The target is lysozyme from Helicobacter apodemus.

Target sequence: MGYGRNIESNPLSVEENKLLKDGKVSKSVAMRWLKEELSRSYDSLDRNFKFFKALPLKKQGALVDMVYNLGFSKFKTFKNTLKEIELRDYEKAAQRLEASLWYKQVKNRGKVIVGFIRGSDEL

Starting binder sequence: MPIRYSRADYKALMKKYKKHKKKVKRMKKKVNDSKKSKDKLEILKIQLFLMFIMLVIIERRLEEQAQ

Predicted structure:
Amino acid sequence: MGYGRNIESNPLSVEENKLLKDGKVSKSVAMRWLKEELSRSYDSLDRNFKFFKALPLKKQGALVDMVYNLGFSKFKTFKNTLKEIELRDYEKAAQRLEASLWYKQVKNRGKVIVGFIRGSDEL
Amino acid sequence: MPIRYSRADYKALMKKYKKHKKKVKRMKKKVNDSKKSKDKLEILKIQLFLMFIMLVIIERRLEEQAQ
Repeated sequence: MGYGRNIESNPLSVEENKLLKDGKVSKSVAMRWLKEELSRSYDSLDRNFKFFKALPLKKQGALVDMVYNLGFSKFKTFKNTLKEIELRDYEKAAQRLEASLWYKQVKNRGKVIVGFIRGSDEL
Repeated sequence: MPIRYSRADYKALMKKYKKHKKKVKRMKKKVNDSKKSKDKLEILKIQLFLMFIMLVIIERRLEEQAQ
């Protein structure tokens, strides 16, 4: 699975998968769990940052990915980057992320996320 | 008492949802048809995942407006 979550740790999803015996249903349950986790990440951002819903969709997506992978507690320590995004200085935010330990650790994921934040209209 | 959104707001968001869903479908096909190096394929898969997140965000907004 390329979704970055642990489906086996969800008791209800595991039980549904056992009872149905259908790979199509198993994939459907995995997708539902993933959407729920992404929605929780979205909610964390929305609750804590009034500017979040006003961002272009690509930037919202980039921030949700970061929260999903880091957890909100770790994500919120990026205070200067978040301030730059609030001020709509996306180039400065992107450059700050590129200089971070996070960027070195996440390799290609960092490149894609920074590209989304930097303001490319394509995708 | 349920909060009512305008019908025009909901229709605009649904149009955006359908447009983006088509983009995700095309990107999914691009990933499936790719014979690129593992590194380039990894980048495409990450891009597809972010596009899926964008779709989930729109779905969440639609749910909020349907209340």

All structures and changes in binding described here were predicted by computation, and none was measured.

## Round 1: position 50

Mutating leucine 50 to phenylalanine, in the binder's second helix, was predicted to be damaging. Leucine had rested against the target's Asp65, Ile113 and Phe116. The ring kept Phe116 but exchanged the others for Gly61 and Ala62, and binder Asp39 lost its hydrogen bond to target Asn108. The rigid ring probably fitted this space poorly and disturbed the neighbouring contacts.

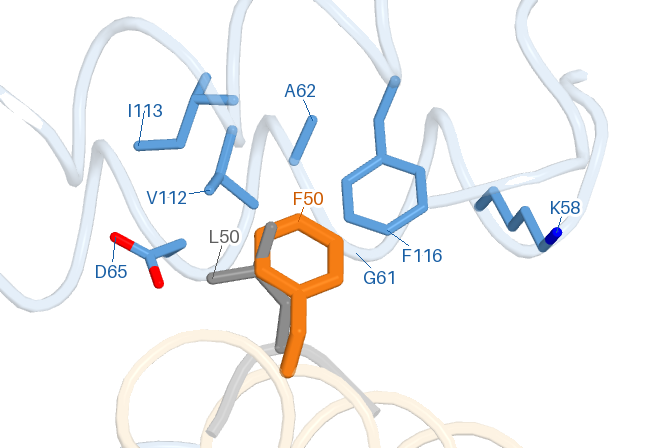
Leucine 50 to phenylalanine near target Gly61, Ala62, Asp65, Ile113 and Phe116, with the old side chain gray, the new one orange and target residues blue. The close-ups each come from a single predicted structure, whose polar contacts are dashed; the text counts only contacts that most of the models share.

## Round 2: position 57

Isoleucine 57 to phenylalanine ranked worse than the starting design. In the second helix, isoleucine had nestled among the target's Tyr42, Leu57, Gln60 and Val64. Phenylalanine retained Tyr42 and Val64 but turned toward Leu38 and Ser39, while binder Val56 lost touch with target Leu38. Both side chains are hydrophobic, so shape was the likelier problem.

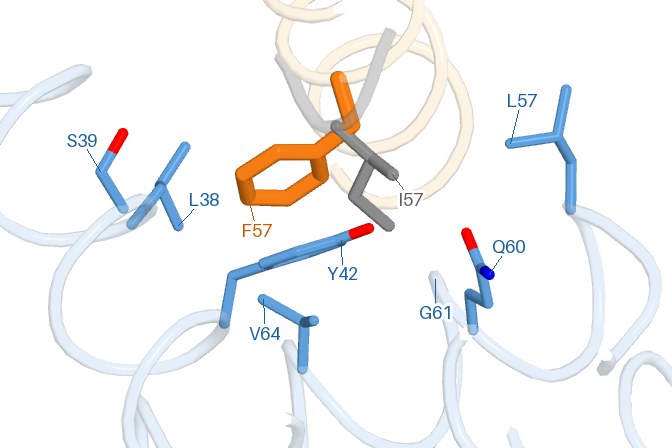
Isoleucine 57 to phenylalanine among target Leu38, Ser39, Tyr42, Leu57, Gln60 and Val64.

## Round 3: position 57 again

Isoleucine 57 to tyrosine came out behind in the prediction. Tyrosine kept the target's Tyr42, Leu57 and Gln60 as neighbours and formed a hydrogen bond to Gln60, but it gave up Val64. Like phenylalanine, it separated binder Val56 from target Leu38. The site appeared to suit a compact, branched side chain better than a ring, even one offering a hydrogen bond, and isoleucine stayed.

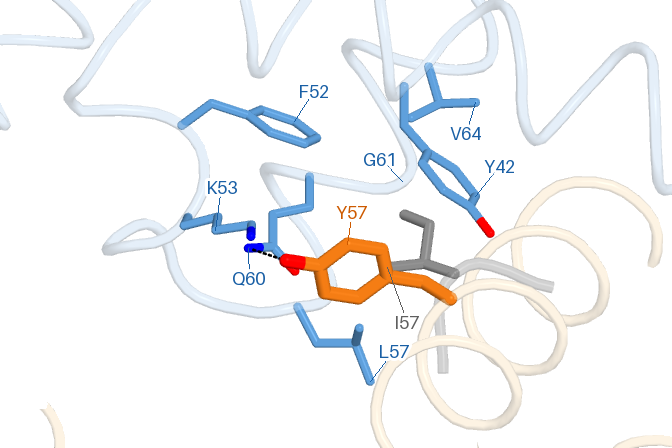
Isoleucine 57 to tyrosine beside target Tyr42, Leu57, Gln60 and Val64.

## Round 4: position 56

Valine 56 to alanine was predicted to be tolerated. Valine had touched target Leu38 from the second helix, whereas the shorter alanine made no lasting contact. Binder Phe52 and Ile53 also covered Leu38, which may explain why valine was dispensable. Like every mutation that brought no gain, this one was not carried forward.

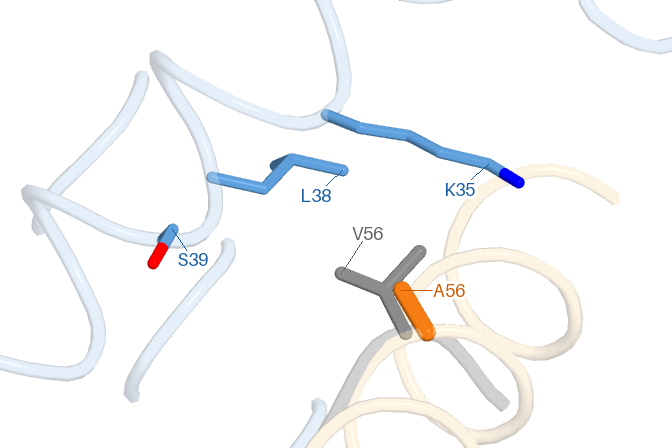
Valine 56 to alanine near target Lys35, Leu38 and Ser39.

## Round 5: position 42

The ranking stayed about level when glutamate 42 was changed to lysine. This glutamate, early in the second helix, had lain against target Asn108 and formed a hydrogen bond with it. Lysine only grazed Asn108, and the bond from binder Asp39 also disappeared. These polar contacts seemed to be worth little, perhaps because water can replace them at the edge of an interface.

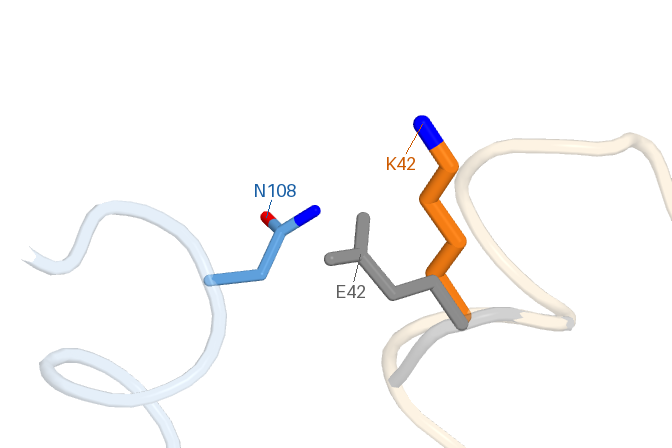
Glutamate 42 to lysine beside target Asn108.

## Round 6: position 64

Glutamate 64 to valine came out even with the starting design. Near the end of the second helix, glutamate had formed a salt bridge with target Lys53 while sitting close to the negatively charged target Asp46. Valine had no stable partner, so losing an attraction and a repulsion together may have balanced out.

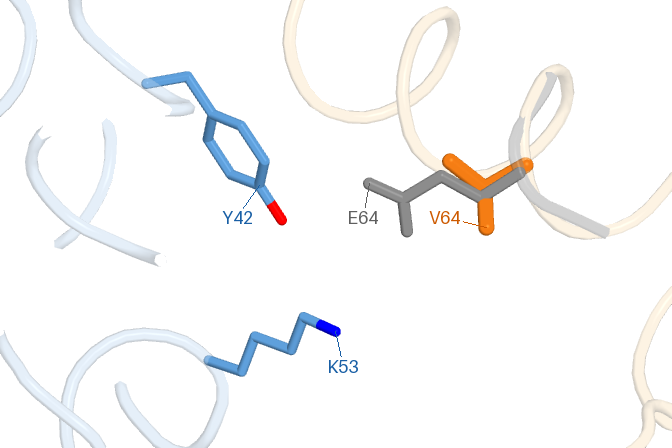
Glutamate 64 to valine near target Tyr42 and Lys53.

## Round 7: position 52

The prediction found phenylalanine 52 to tryptophan tolerated. From the middle of the second helix, both rings lay against the target's Met31, Leu34, Lys35 and Leu38. This largely nonpolar patch apparently had room for a bigger ring, but tryptophan gained no new steady partner there.

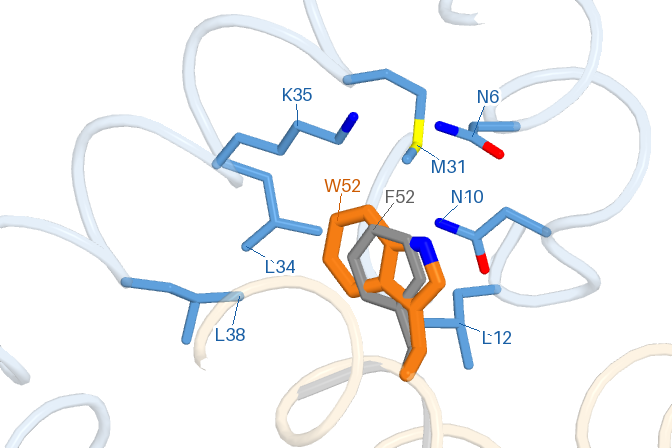
Phenylalanine 52 to tryptophan against target Met31, Leu34, Lys35 and Leu38.

## Round 8: position 52 again

Phenylalanine 52 to arginine ranked about the same as the starting design. The charged side chain held none of the ring's contacts with target Met31, Leu34, Lys35 and Leu38. Such a loss would ordinarily be expected to weaken binding, and the contacts did not explain its lack of effect. Together with the tryptophan result, it suggested that this position was permissive despite its extensive packing.

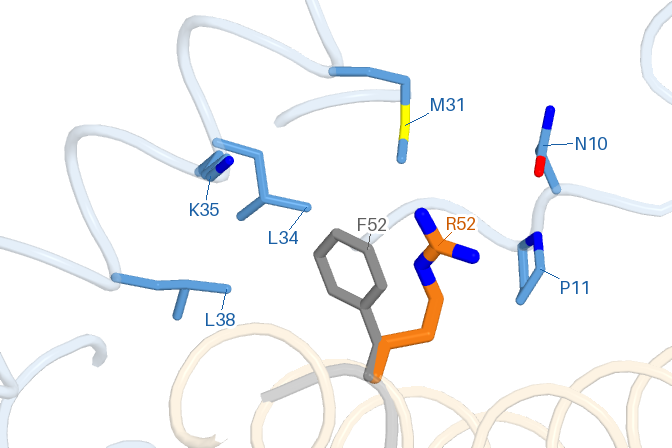
Phenylalanine 52 to arginine near target Met31, Leu34, Lys35 and Leu38.

## Round 9: position 64 again

Glutamate 64 to tryptophan left the ranking essentially unchanged. The salt bridge to target Lys53 and the repulsion from target Asp46 both vanished, and the large ring found no surface to settle on. As with valine, a hydrophobic side chain seemed to have little to offer at this end of the helix.

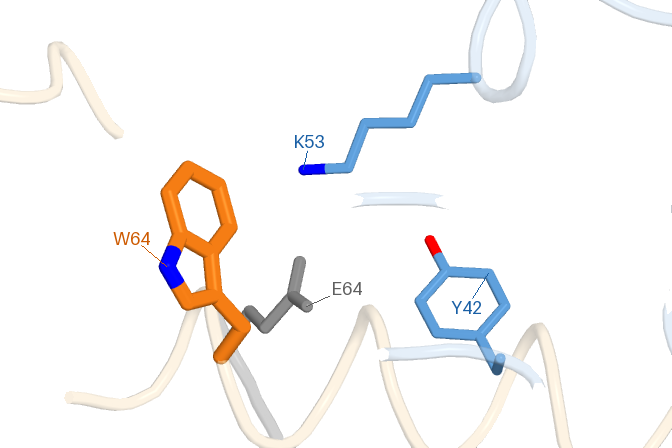
Glutamate 64 to tryptophan near target Tyr42 and Lys53.

## Round 10: position 46

Replacing isoleucine 46 with tyrosine was predicted to be neutral. Tyrosine preserved this second-helix position's contacts with target Asn108, Arg109 and Val112, and reached Pro11 as well. Binder Phe49 also came against target Asp65. The site evidently accommodated a ring, but the added contacts did not translate into a better rank.

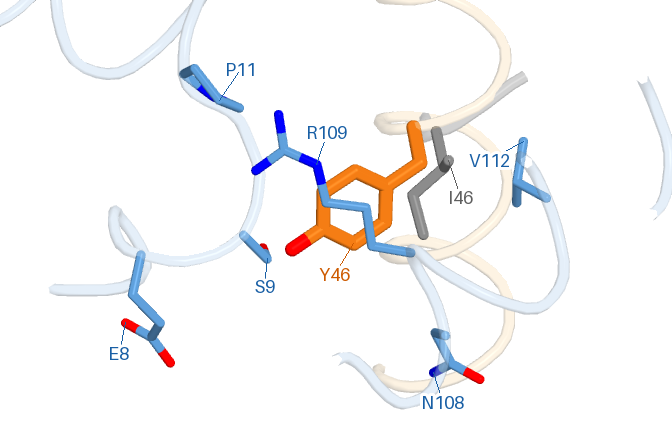
Isoleucine 46 to tyrosine among target Pro11, Asn108, Arg109 and Val112.

## Round 11: position 58

Isoleucine 58 to leucine ranked better, and this variant became the best design so far. Either side chain met only Leu57 of the target. Elsewhere, target Leu123 exchanged binder Met51 for binder Lys23 as a partner. The contacts gave no clear reason for the gain. Leucine branches farther from the backbone and generally favors helices more than isoleucine does, so it may have steadied the second helix or fitted its nonpolar neighbour more closely.

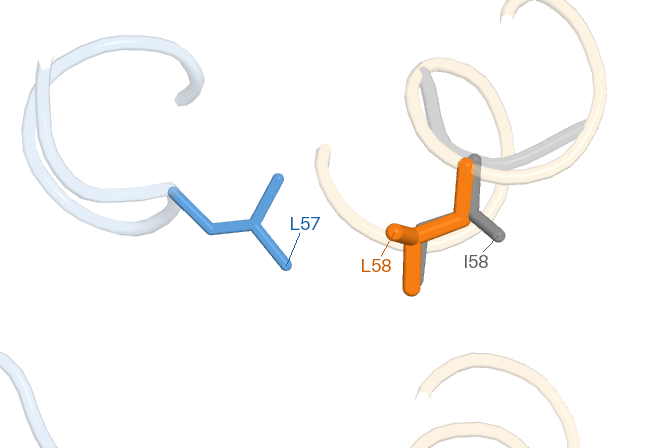
Isoleucine 58 to leucine beside target Leu57.

## Round 12: position 45

On the Leu58 design, lysine 45 to arginine came out level in the prediction. Neither side chain reached consistently from the second helix to the target. The mutation preserved the positive charge and created no interaction, which was consistent with so little change.

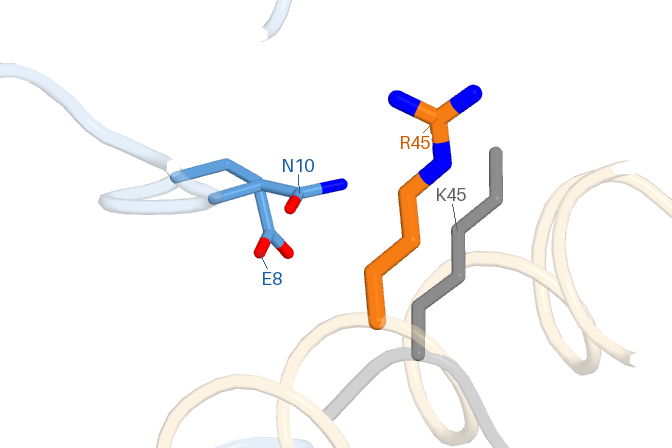
Lysine 45 to arginine near target Glu8 and Asn10.

## Round 13: position 27

Methionine 27 to tyrosine was predicted to be advantageous, and it joined Leu58 in the best design so far. Neither residue at this position in the first helix had a lasting contact with the target. Instead, the binder's N-terminal loop became engaged: Pro2 met target Lys53, while Ile3 formed a backbone-to-backbone hydrogen bond with that lysine and touched target Ala54. Binder Lys23 let go of target Leu123. The benefit was presumably indirect, perhaps through a change in how the binder's own segments sat together.

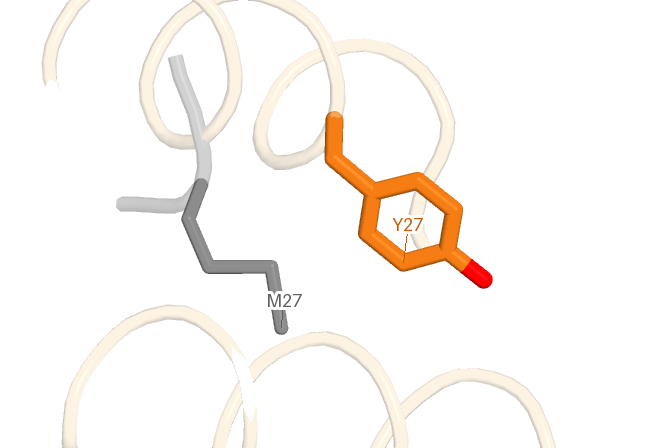
Methionine 27 to tyrosine, with the old binder laid onto the new pose and no target residue close enough to be drawn.

## Round 14: position 43

Isoleucine 43 to lysine ranked alongside the design carrying Tyr27 and Leu58. Lysine kept the second helix's contacts with target Asn108 and Val112 at this position, but brought its positive charge near target Lys111. Binder Gln47 also slipped off target Val112. Lysine's carbon chain can stand in for a nonpolar side chain, and its flexible tip may have limited the repulsion.

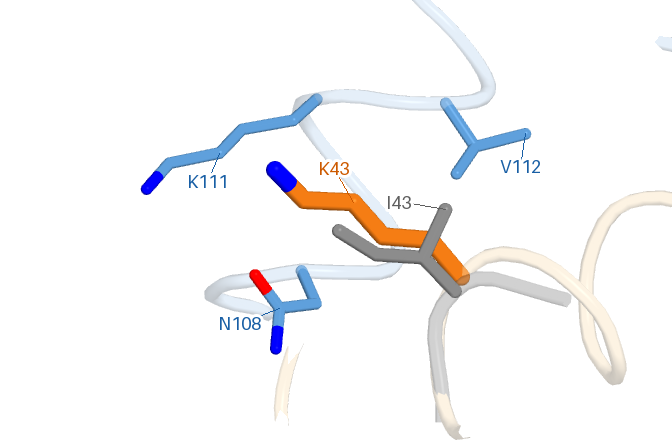
Isoleucine 43 to lysine near target Asn108, Lys111 and Val112.

## Round 15: position 59

Changing glutamate 59 to serine was tolerated in the prediction. Glutamate had reached from the second helix to form a salt bridge with target Lys35, and the short serine found no replacement partner. The bridge apparently contributed little, as is common for charge pairs that compete with surrounding water.

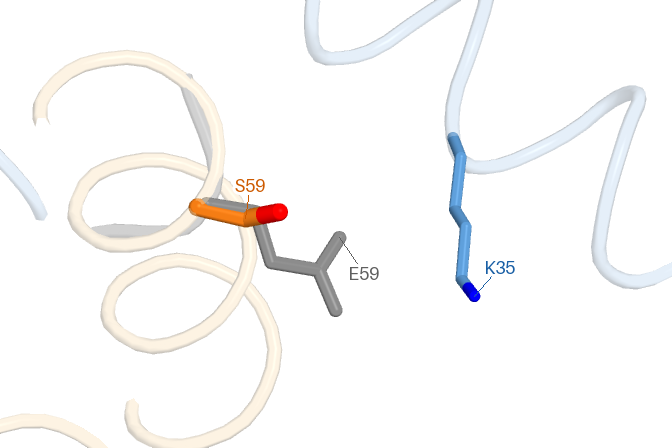
Glutamate 59 to serine near target Lys35.

## Round 16: position 50 again

Leucine 50 to valine came out neither ahead of nor behind the best design so far. Valine kept the contacts with target Gly61, Asp65 and Phe116 but fell short of Ile113, and binder Ile57 lost target Val64. Set beside the earlier phenylalanine, which was tried on the starting design, this suggested that the site accepted a smaller aliphatic side chain more readily than a bulky ring.

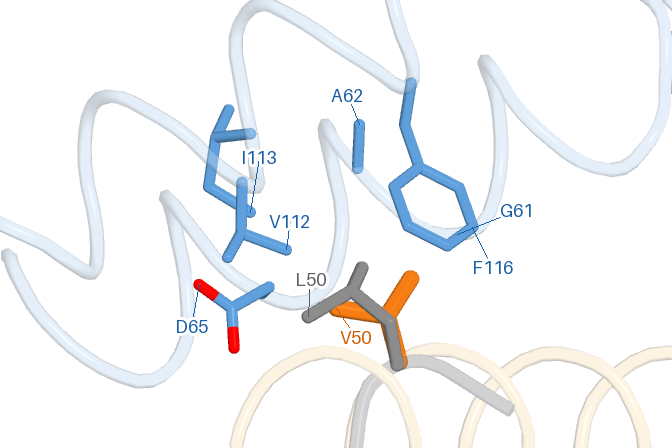
Leucine 50 to valine among target Gly61, Asp65, Ile113 and Phe116.

## Round 17: position 49

Phenylalanine 49 to methionine made no appreciable difference to the ranking. In the second helix, the ring had touched target Ser9, Pro11, Leu34 and Tyr68. Methionine lost Leu34, kept the rest, and added Asn10 and Leu38. A flexible nonpolar chain seemed able to cover this surface about as well as a ring.

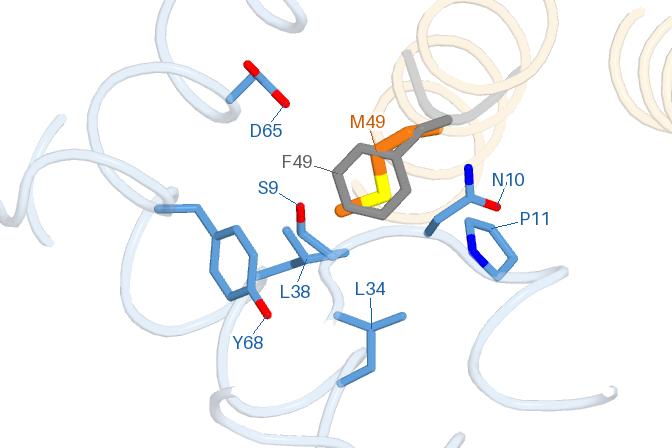
Phenylalanine 49 to methionine among target Ser9, Asn10, Pro11, Leu34, Leu38 and Tyr68.

## What this target wants from a binder

The best design overall combined isoleucine 58 to leucine with methionine 27 to tyrosine. It ranked far better than the starting design, and its interface was predicted with confidence.

Final binder sequence: MPIRYSRADYKALMKKYKKHKKKVKRYKKKVNDSKKSKDKLEILKIQLFLMFIMLVILERRLEEQAQ

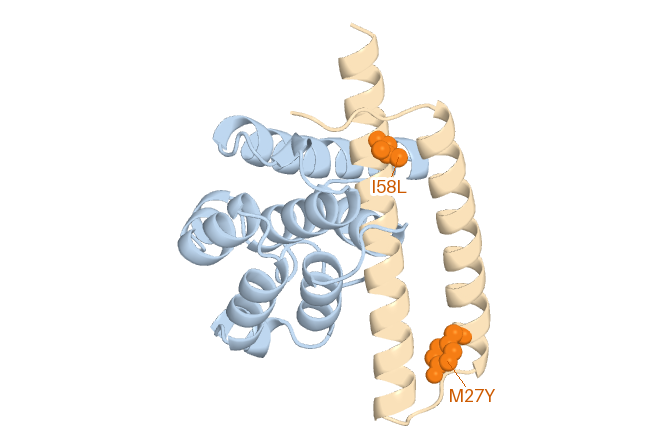
The final complex, with the target pale blue, the binder pale orange and the side chains of Tyr27 and Leu58 as orange spheres.

The predictions favored a helix presenting a nonpolar face, centred on binder Leu50, Ile53, Met54 and Ile57, to a target surface that included Leu38, Tyr42, Leu57, Gly61, Val64 and Phe116. Aliphatic side chains suited this centre: leucine or valine at binder position 50, isoleucine at 57, and leucine in preference to isoleucine at 58. The mutations to avoid were phenylalanine at 50 and either phenylalanine or tyrosine at 57. Binder Ile53 and Met54 were never varied, so their importance was inferred from contacts alone.

The flanks of the binder's interface were more forgiving. Position 46 accepted isoleucine or tyrosine, 49 phenylalanine or methionine, 56 valine or alanine, and 52 either ring or even arginine. The polar contacts of binder Glu42, Glu59 and Glu64 could each be given up with little predicted cost. Binder Arg60, paired with target Asp43, and binder Arg61, hydrogen bonded to target Gln60 and the backbone of Lys53, went untested.

Away from the contact surface, the predictions favored tyrosine at binder position 27, which came with the N-terminal loop lying against target Lys53 and Ala54. Overall, they favored a close aliphatic fit at the centre and support from that loop over added bulk at the interface.